# Substitutions in a minibinder against glutaredoxin

A phenylalanine on a helix near the target's C-terminus was the landmark of this site. Its ring lay beside other phenylalanines from the neighboring strands, forming a hydrophobic patch bordered by acidic side chains. The target was a glutaredoxin from Gammaproteobacteria, and the binder was a helical miniprotein of 89 residues.

Target sequence: MFRVYGKSNCPYCVKAVSLLQGDSIEYEYYDISGNKELIDNFKSQGFTTVPQIWFNDEHIGGYDDLVKFIDK

Starting binder sequence: SRPETQAEIARLRREKYANSKRIARLLRRQGAFKRRIRSLLRNSPGSGSAERQIASHRRQIAALRRRIAPLERANAVLLAQIRALQAMN

In silico complex, binder last:
């Protein structure tokens, strides 16, 4: 299960979702806008940008990392 | 933590990550067959030829699921091994 954490005006969040949708890969999307606790938690882990993407328990990273992860 | 324990955790993490990439590639292939089924249902409802192609694509989806399942089970074991080693530190 892919999980994409993003926000509404985020071009790379749109690109990540479009990639998964285009390949018909199941995913969950979480908008973190206004969730200060979750944003602070990400920052404490060193995740200062969106999107942040997981596959199951694997932290993949951002859009460029997702492309590498699912490409041959 | 001990160097040999950290080296073993790193090895297990690399193996688990490689399995996760294989799973993701298999999910992409499965998605291609799902799209073909949707197109056939949309464009050729009730066609006997379309029904045979859909059945073939469904068999490919099932075969891909059978390849994914052992990788998921392997990753569950690898994760448990990693956590056990981390708990020893």

Every structure and binding outcome described here was predicted by computation, and none was measured.

In the starting model, the binder's first helix lay across the patch. Its Tyr17, Ser20, Lys21 and Ala24 gathered around the landmark, target Phe69. Binder Ala24 also touched target Phe2, while binder Ser20, Ile23 and Leu27 met target Phe55. At one end, binder Lys16 formed salt bridges with target Asp57 and Glu58. Toward the other, binder Arg28 paired with target Asp23 and Asp71, and binder Arg35 and Arg38 hydrogen-bonded to the stretch from target Gly22 to Ser24.

Each candidate was made from the baseline, the best design up to that point, and compared with it. All substitutions were in the binder.

## Ala24Gln

Ala24Gln greatly reduced predicted binding. The alanine's methyl group had rested against target Phe2 and Phe69, whereas the glutamine candidate had no reliable docked structure from which to read contacts. A polar amide among aromatic rings would probably give up hydrogen bonds to water without finding replacements. The starting design remained the baseline.

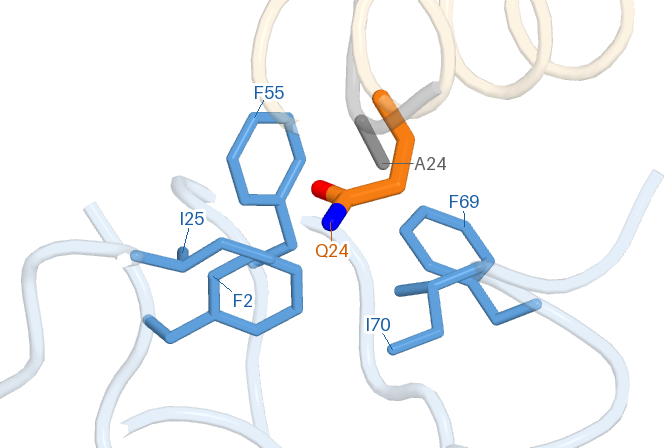
Ala24Gln, overlaid on the earlier design's pose near target Phe2, Phe55 and Phe69, with the old side chain in gray, the new one in orange and target residues in blue. In every panel, a dashed line is a polar contact in that particular model; the discussion ignores those that don't recur across predictions.

## Ile23Val

With Ile23Val, predicted binding improved. This first-helix position packed against target Phe55 both before and after the side chain lost a carbon. The contacts therefore did not explain the gain, although they showed that the shorter residue could still reach the ring. Val23 was carried forward.

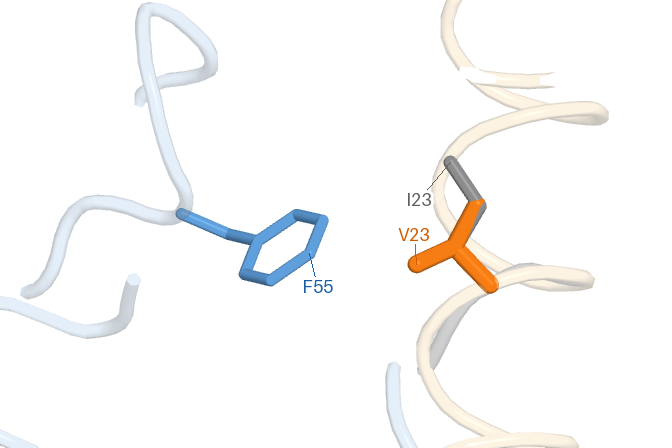
Ile23Val beside target Phe55.

## Ala24Val

Ala24Val improved predicted binding and became part of the baseline. In the preceding model, the alanine had touched only target Phe69, while valine reached Phe2 and Phe55 as well. Its branched hydrocarbon probably filled the space between the rings more completely, without burying a polar group. Binder Arg28 lost its packing against target Lys72, but any cost was evidently outweighed.

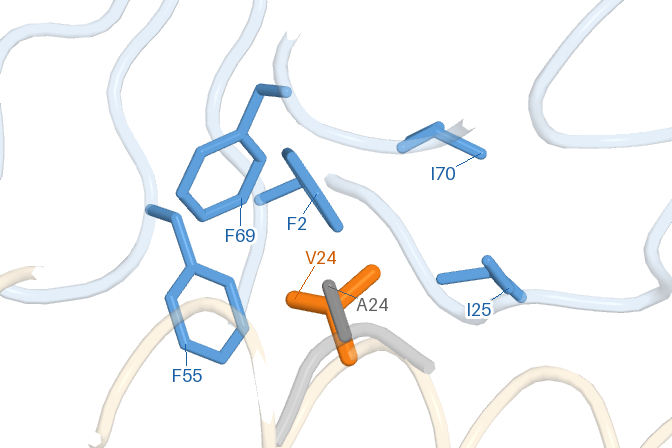
Ala24Val among target Phe2, Ile25, Phe55, Phe69 and Ile70.

## Arg28Lys

Predicted binding was essentially unchanged by Arg28Lys. One helical turn beyond binder Val24, the lysine preserved the arginine's packing against target Asp23 and Ile70 and its hydrogen bond to the Ile70 backbone, but lost the salt bridge to Asp23. Nearby, binder Val24 gained contact with target Ile70, and binder Leu27 with target Ile25. Either the added packing compensated or that salt bridge contributed little. The baseline kept arginine.

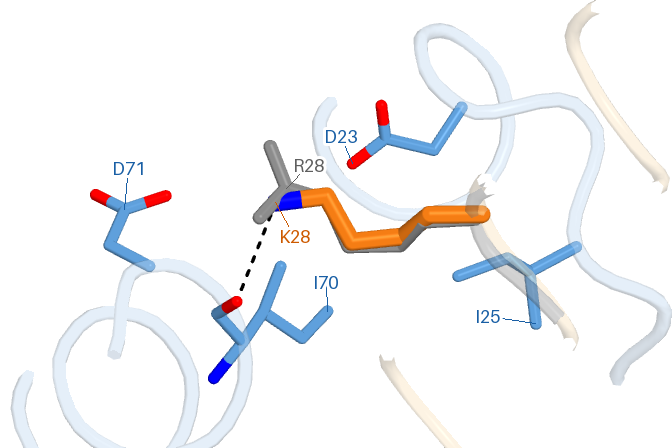
Arg28Lys near target Asp23, Ile25, Ile70 and Asp71.

## Arg38Met

Arg38Met left predicted binding about where it was. At the far end of the interface along the first helix, the arginine had hydrogen-bonded to target Ser24, and methionine made no lasting contact. A peripheral hydrogen bond competes with water, which may explain why this one was dispensable. The substitution was not retained.

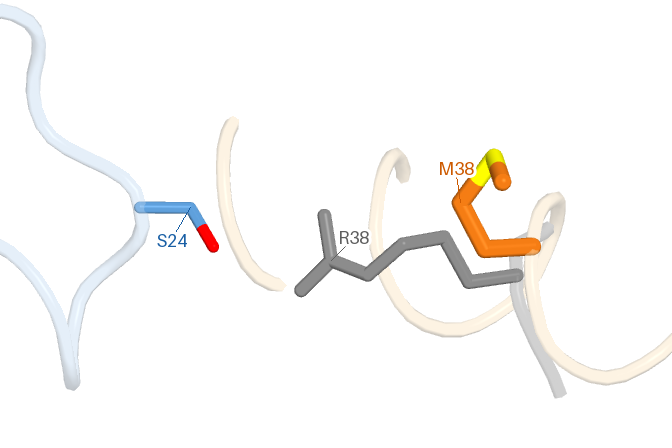
Arg38Met near target Ser24.

## Tyr17Phe + Val24Ala + Arg25Lys

The combination Tyr17Phe + Val24Ala + Arg25Lys produced no clear change in predicted binding. Without its hydroxyl, binder residue 17 still met target Phe69 but no longer Glu58. Alanine at position 24 also kept Phe69 while losing target Phe2 and Phe55. Binder Arg25 had only grazed target Lys72, and its replacement had no persistent partner.

Given the earlier gain from valine, a loss might have been expected. The other substitutions may have offset it, but the contacts did not show how. The baseline stayed as it was.

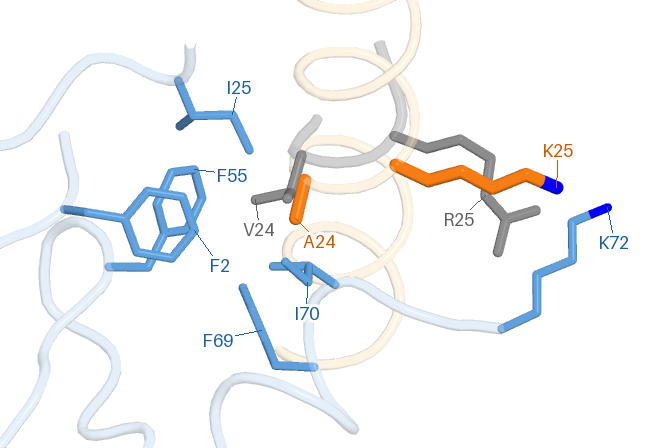
The Val24Ala and Arg25Lys substitutions, with target Phe2, Phe55, Phe69 and Lys72.

## Lys21Arg

After Lys21Arg, predicted binding was much the same. Both side chains lay against target Phe69, and arginine added hydrogen bonds to the backbone of target Lys68, Phe69 and Asp71. A guanidinium group is well suited to the free carbonyls at the end of a helix, but these bonds may simply have replaced bonds to water. Lys21 remained in the baseline.

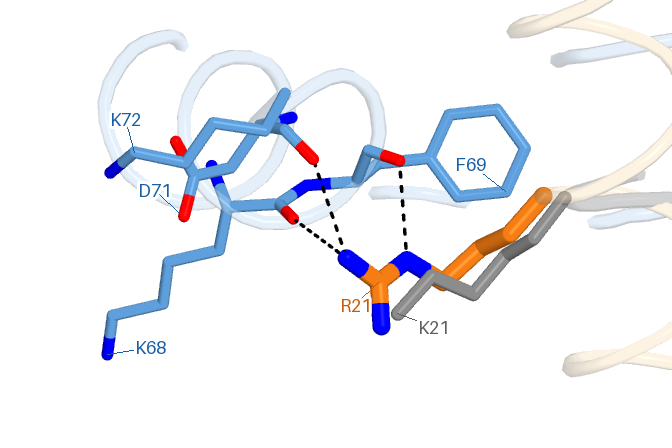
Lys21Arg with target Lys68, Phe69, Asp71 and Lys72.

## Tyr17Trp

Tyr17Trp gave an improvement in predicted binding. The tyrosine had lain between target Glu58, on a strand, and Phe69, on the adjacent helix. Tryptophan maintained those contacts and extended to target Ile60. The broader indole ring probably covered hydrophobic surface that neither tyrosine nor phenylalanine had reached. This candidate became the baseline.

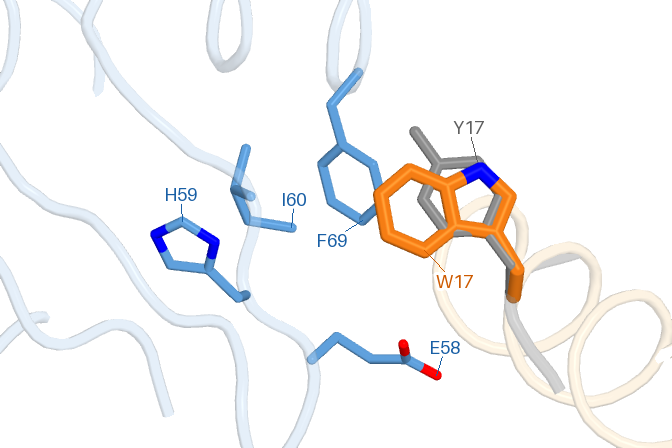
Tyr17Trp against target Glu58, His59, Ile60 and Phe69.

## Arg25Lys

On its own, Arg25Lys left predicted binding effectively unchanged. The arginine had no stable partner in this baseline, whereas lysine hydrogen-bonded to the backbone of Lys72, the target's last residue. Chain ends tend to be mobile and well solvated, so such a bond may have been worth little. The candidate was set aside.

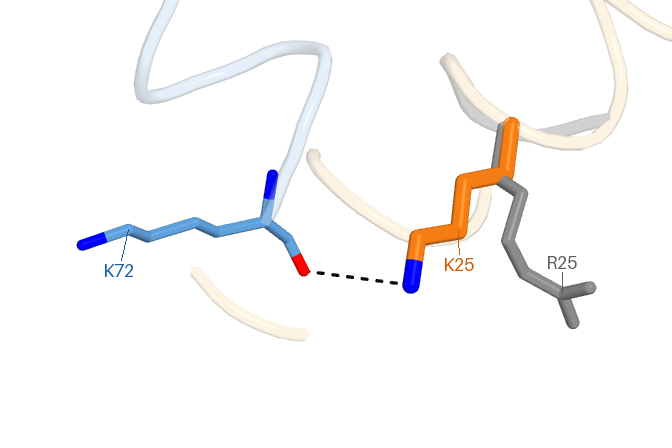
Arg25Lys beside target Lys72.

## Arg28Gln + Glu72Pro + Leu79Arg

Predicted binding was sharply reduced by Arg28Gln + Glu72Pro + Leu79Arg, and the baseline was kept. Binder Arg28 had formed salt bridges with target Asp23 and Asp71, besides packing against Ile70 and bonding to its backbone. On the binder's second helix, Glu72 and Leu79 had lightly touched target Asn56 and Asp57, respectively.

The candidate could not be placed confidently on the target. Removing a positive charge beside the aspartates and putting proline into a helix were both plausible causes, but no individual substitution could be blamed.

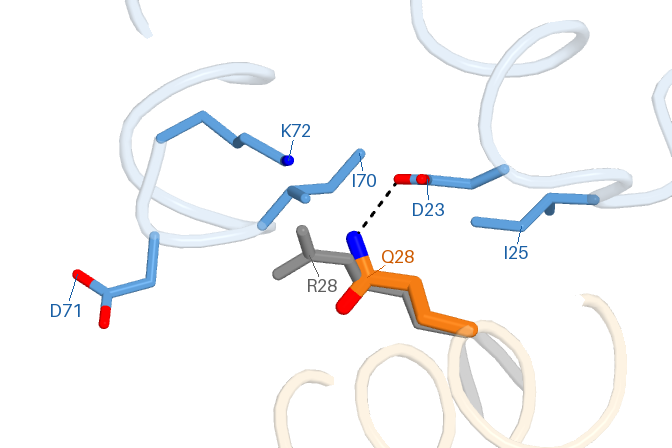
The Arg28Gln substitution near target Asp23, Ile70, Asp71 and Lys72.

## Phe33His

Phe33His made no appreciable difference to predicted binding. Although this position belonged to the first helix, neither ring engaged the target consistently, so the added polarity presumably had little effect on the interface. Phenylalanine was retained.

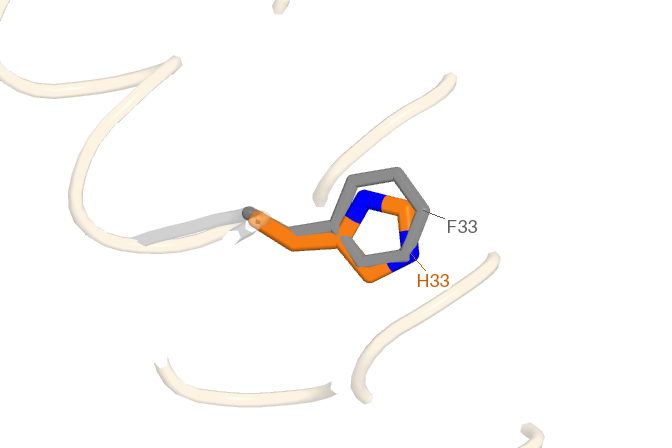
Phe33His, with no target residue close enough to be drawn.

## Val23Asp + Arg25Lys + Asn89Gln

Together, Val23Asp + Arg25Lys + Asn89Gln improved predicted binding, and all were carried forward. The binder's new Asp23 packed against target Phe55 as valine had, although binder Val24 lost contact with that ring. Binder Lys25 again bonded to the backbone of target Lys72. Position 89, at the binder's tail, had no regular contact in either form.

These contacts offered no clear explanation. Arg25Lys alone had been neutral and the other substitutions were never isolated, so the gain belonged to the set. Position 23 could evidently accommodate a charge in this setting, perhaps because its carboxylate could remain in water.

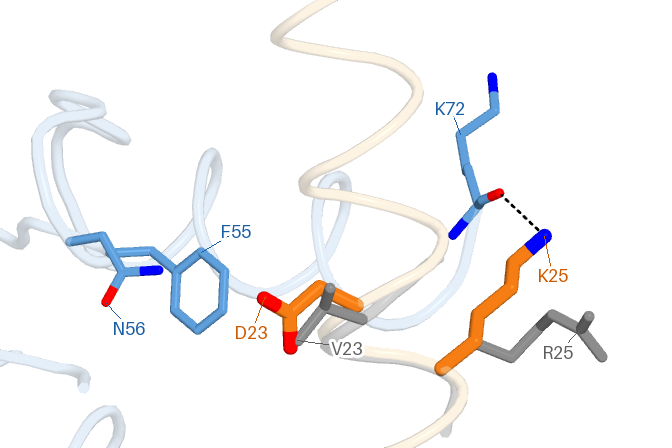
The Val23Asp and Arg25Lys substitutions, with target Phe55, Asn56 and Lys72.

## Val24Thr

Val24Thr caused a large reduction in predicted binding and was rejected. Valine had nestled against target Phe2, Phe69 and Ile70, but the threonine candidate yielded no dependable model of the complex. The comparison was informative because threonine has nearly the shape of valine, with a hydroxyl in place of a methyl. The result thus pointed to polarity, rather than size, as the likely problem.

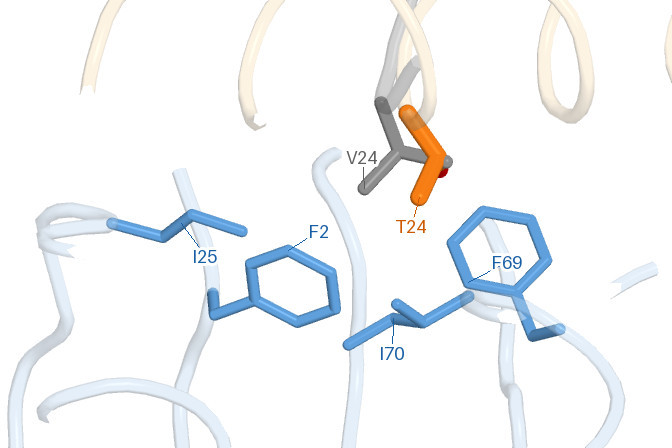
Val24Thr, overlaid on the earlier design's pose among target Phe2, Ile25, Phe69 and Ile70.

## Val24Asp

With Val24Asp, predicted binding was greatly reduced, so valine stayed. No trustworthy arrangement emerged to replace its packing against target Phe2, Phe69 and Ile70. Stripping water from a carboxylate is costly, and those side chains offered no compensating charge. Aspartate had been accepted at the binder's adjacent position 23, but neighbors in a helix point about 100 degrees apart and can face very different surroundings.

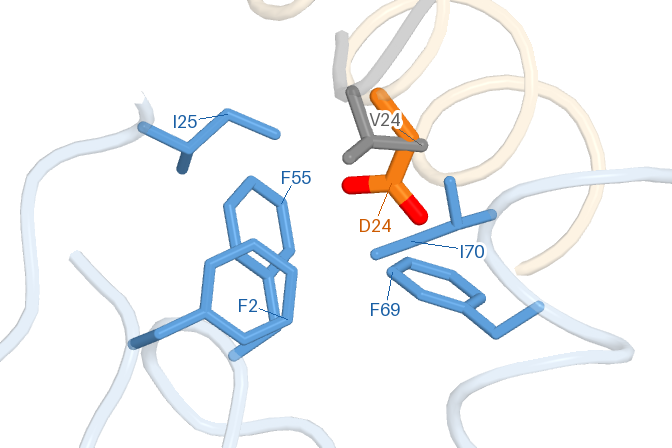
Val24Asp, overlaid on the earlier design's pose near target Phe2, Phe55, Phe69 and Ile70.

## Ser20Leu + Asp23Pro + Lys25Glu

Ser20Leu + Asp23Pro + Lys25Glu reduced predicted binding severely, leaving the baseline in place. Binder Ser20 had fitted against target Phe55 and Phe69, binder Asp23 had touched Phe55, and binder Lys25 had bonded to the backbone of target Lys72.

The candidate's position on the target was too uncertain to assign contacts. Leucine may have crowded the rings, proline may have distorted the main binding helix, and glutamate could not donate the lysine's hydrogen bond. These effects could not be separated.

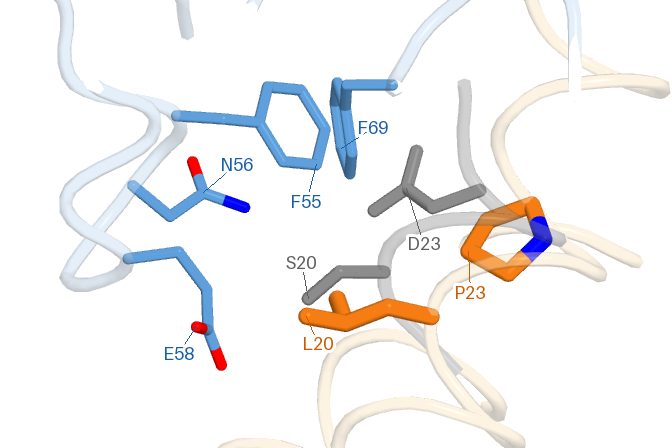
The Ser20Leu and Asp23Pro substitutions, overlaid on the earlier design's pose near target Phe55, Asn56, Glu58 and Phe69.

## Lys16Arg

Predicted binding was reduced by Lys16Arg. The lysine had formed salt bridges with target Asp57 and Glu58, where a loop enters a strand, whereas arginine merely packed against Glu58. A new hydrogen bond from binder Ser20 to target Glu58 did not make up the difference. Although the charge was the same, lysine's compact ammonium group apparently fitted the acidic pair better. The baseline kept Lys16.

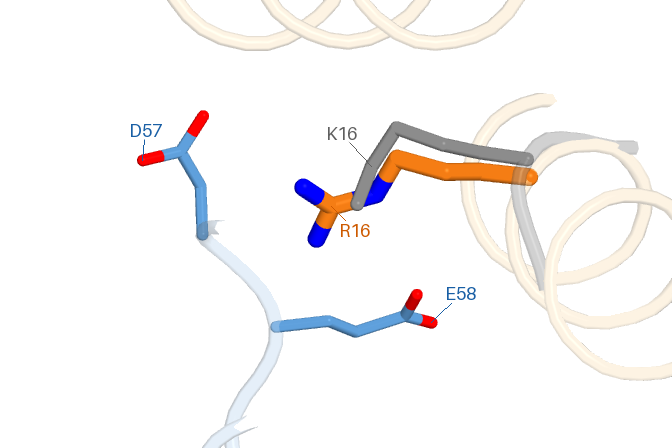
Lys16Arg beside target Asp57 and Glu58.

## Lys16Arg + Arg35Ser + Leu79Ala

For Lys16Arg + Arg35Ser + Leu79Ala, the reduction in predicted binding was large. Binder Arg16 made a salt bridge to target Glu58 but not to Asp57. Serine at position 35 lost the arginine's hydrogen bonds to target Ser24 and the backbone of Gly22 and Asp23. Alanine at position 79 only brushed target Asp57, against which leucine had packed.

Binder Ser20 again bonded to target Glu58, but binder Trp17 lost contact with that residue, and binder Arg28 lost its salt bridge to target Asp71. The drop exceeded that from Lys16Arg alone, suggesting a further cost from one or both shortened side chains. None of the substitutions was kept.

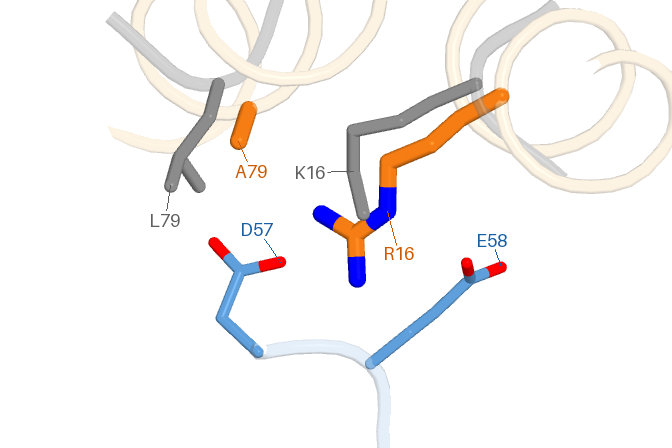
The Lys16Arg and Leu79Ala substitutions near target Asp57 and Glu58.

## Lys16Arg + Val24Phe + Glu72Gln

Lys16Arg + Val24Phe + Glu72Gln left predicted binding greatly reduced and did not replace the baseline. Binder Arg16 again packed against target Glu58 without the lysine's salt bridges, while binder Ser20 bonded to Glu58. Binder Gln72 only skimmed target Asn56, to which the glutamate had hydrogen-bonded.

Phenylalanine at position 24 kept the valine's partners and added target Ile25 and Phe55. However, binder Arg28 lost its packing on target Ile70 and its salt bridge to Asp71, and binder Arg35 lost its bond to the backbone of target Gly22. The large ring may have pushed the helix out of position, although this combination did not isolate its effect.

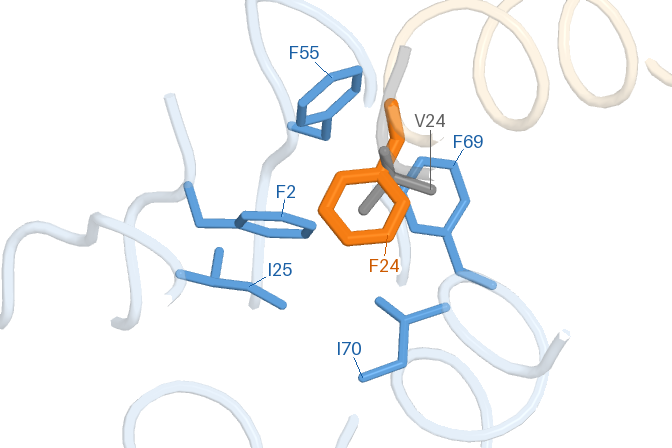
The Val24Phe substitution among target Phe2, Ile25, Phe55, Phe69 and Ile70.

## The final design

The best design was the candidate produced by Val23Asp + Arg25Lys + Asn89Gln. Relative to the starting sequence, it carried Tyr17Trp + Ile23Asp + Ala24Val + Arg25Lys + Asn89Gln. Its predicted binding was greatly improved over the start, and its interface was modelled with confidence.

Final binder sequence: SRPETQAEIARLRREKWANSKRDVKLLRRQGAFKRRIRSLLRNSPGSGSAERQIASHRRQIAALRRRIAPLERANAVLLAQIRALQAMQ

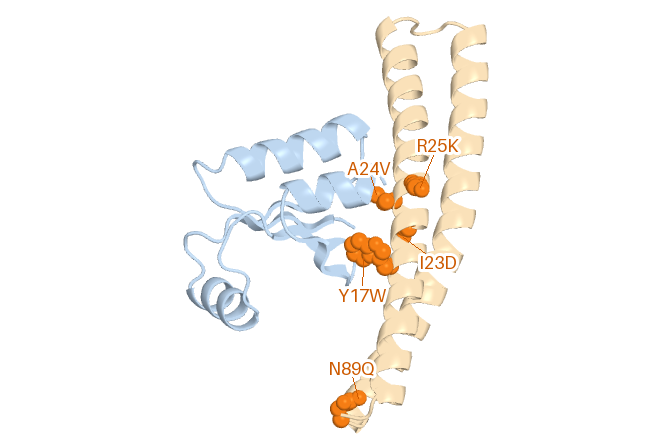
The final complex, with the target in pale blue, the binder in pale orange and the side chains that differ from the start as orange spheres.

## What this target wants from a binder

The predictions favored a helix laid over target Phe2, Phe55, Phe69 and Ile70, with a compact nonpolar side chain at binder position 24. Valine served best, and alanine was tolerated. Position 17 favored a broad aromatic ring, with tryptophan reaching from target Phe69 to Ile60. Binder Ser20, Lys21 and Leu27 completed the packing, while position 23 accepted either valine or aspartate beside target Phe55.

Around this center, the models favored positive side chains facing the acidic rim: lysine at binder position 16 for target Asp57 and Glu58, and arginine or lysine at position 28 near target Asp23. Binder Arg35, Glu72 and Leu79 made supporting contacts whose individual value remained uncertain. The substitutions tested singly at positions 21, 25, 33 and 38 mattered little, even when they added hydrogen bonds.

The clearest things to avoid, according to the predictions, were polar or charged residues at binder position 24 and arginine in place of Lys16. Bulky side chains at positions 20 and 24, loss of the charge at position 28 and prolines within the helices were also suspect, although each appeared only in combination with other substitutions.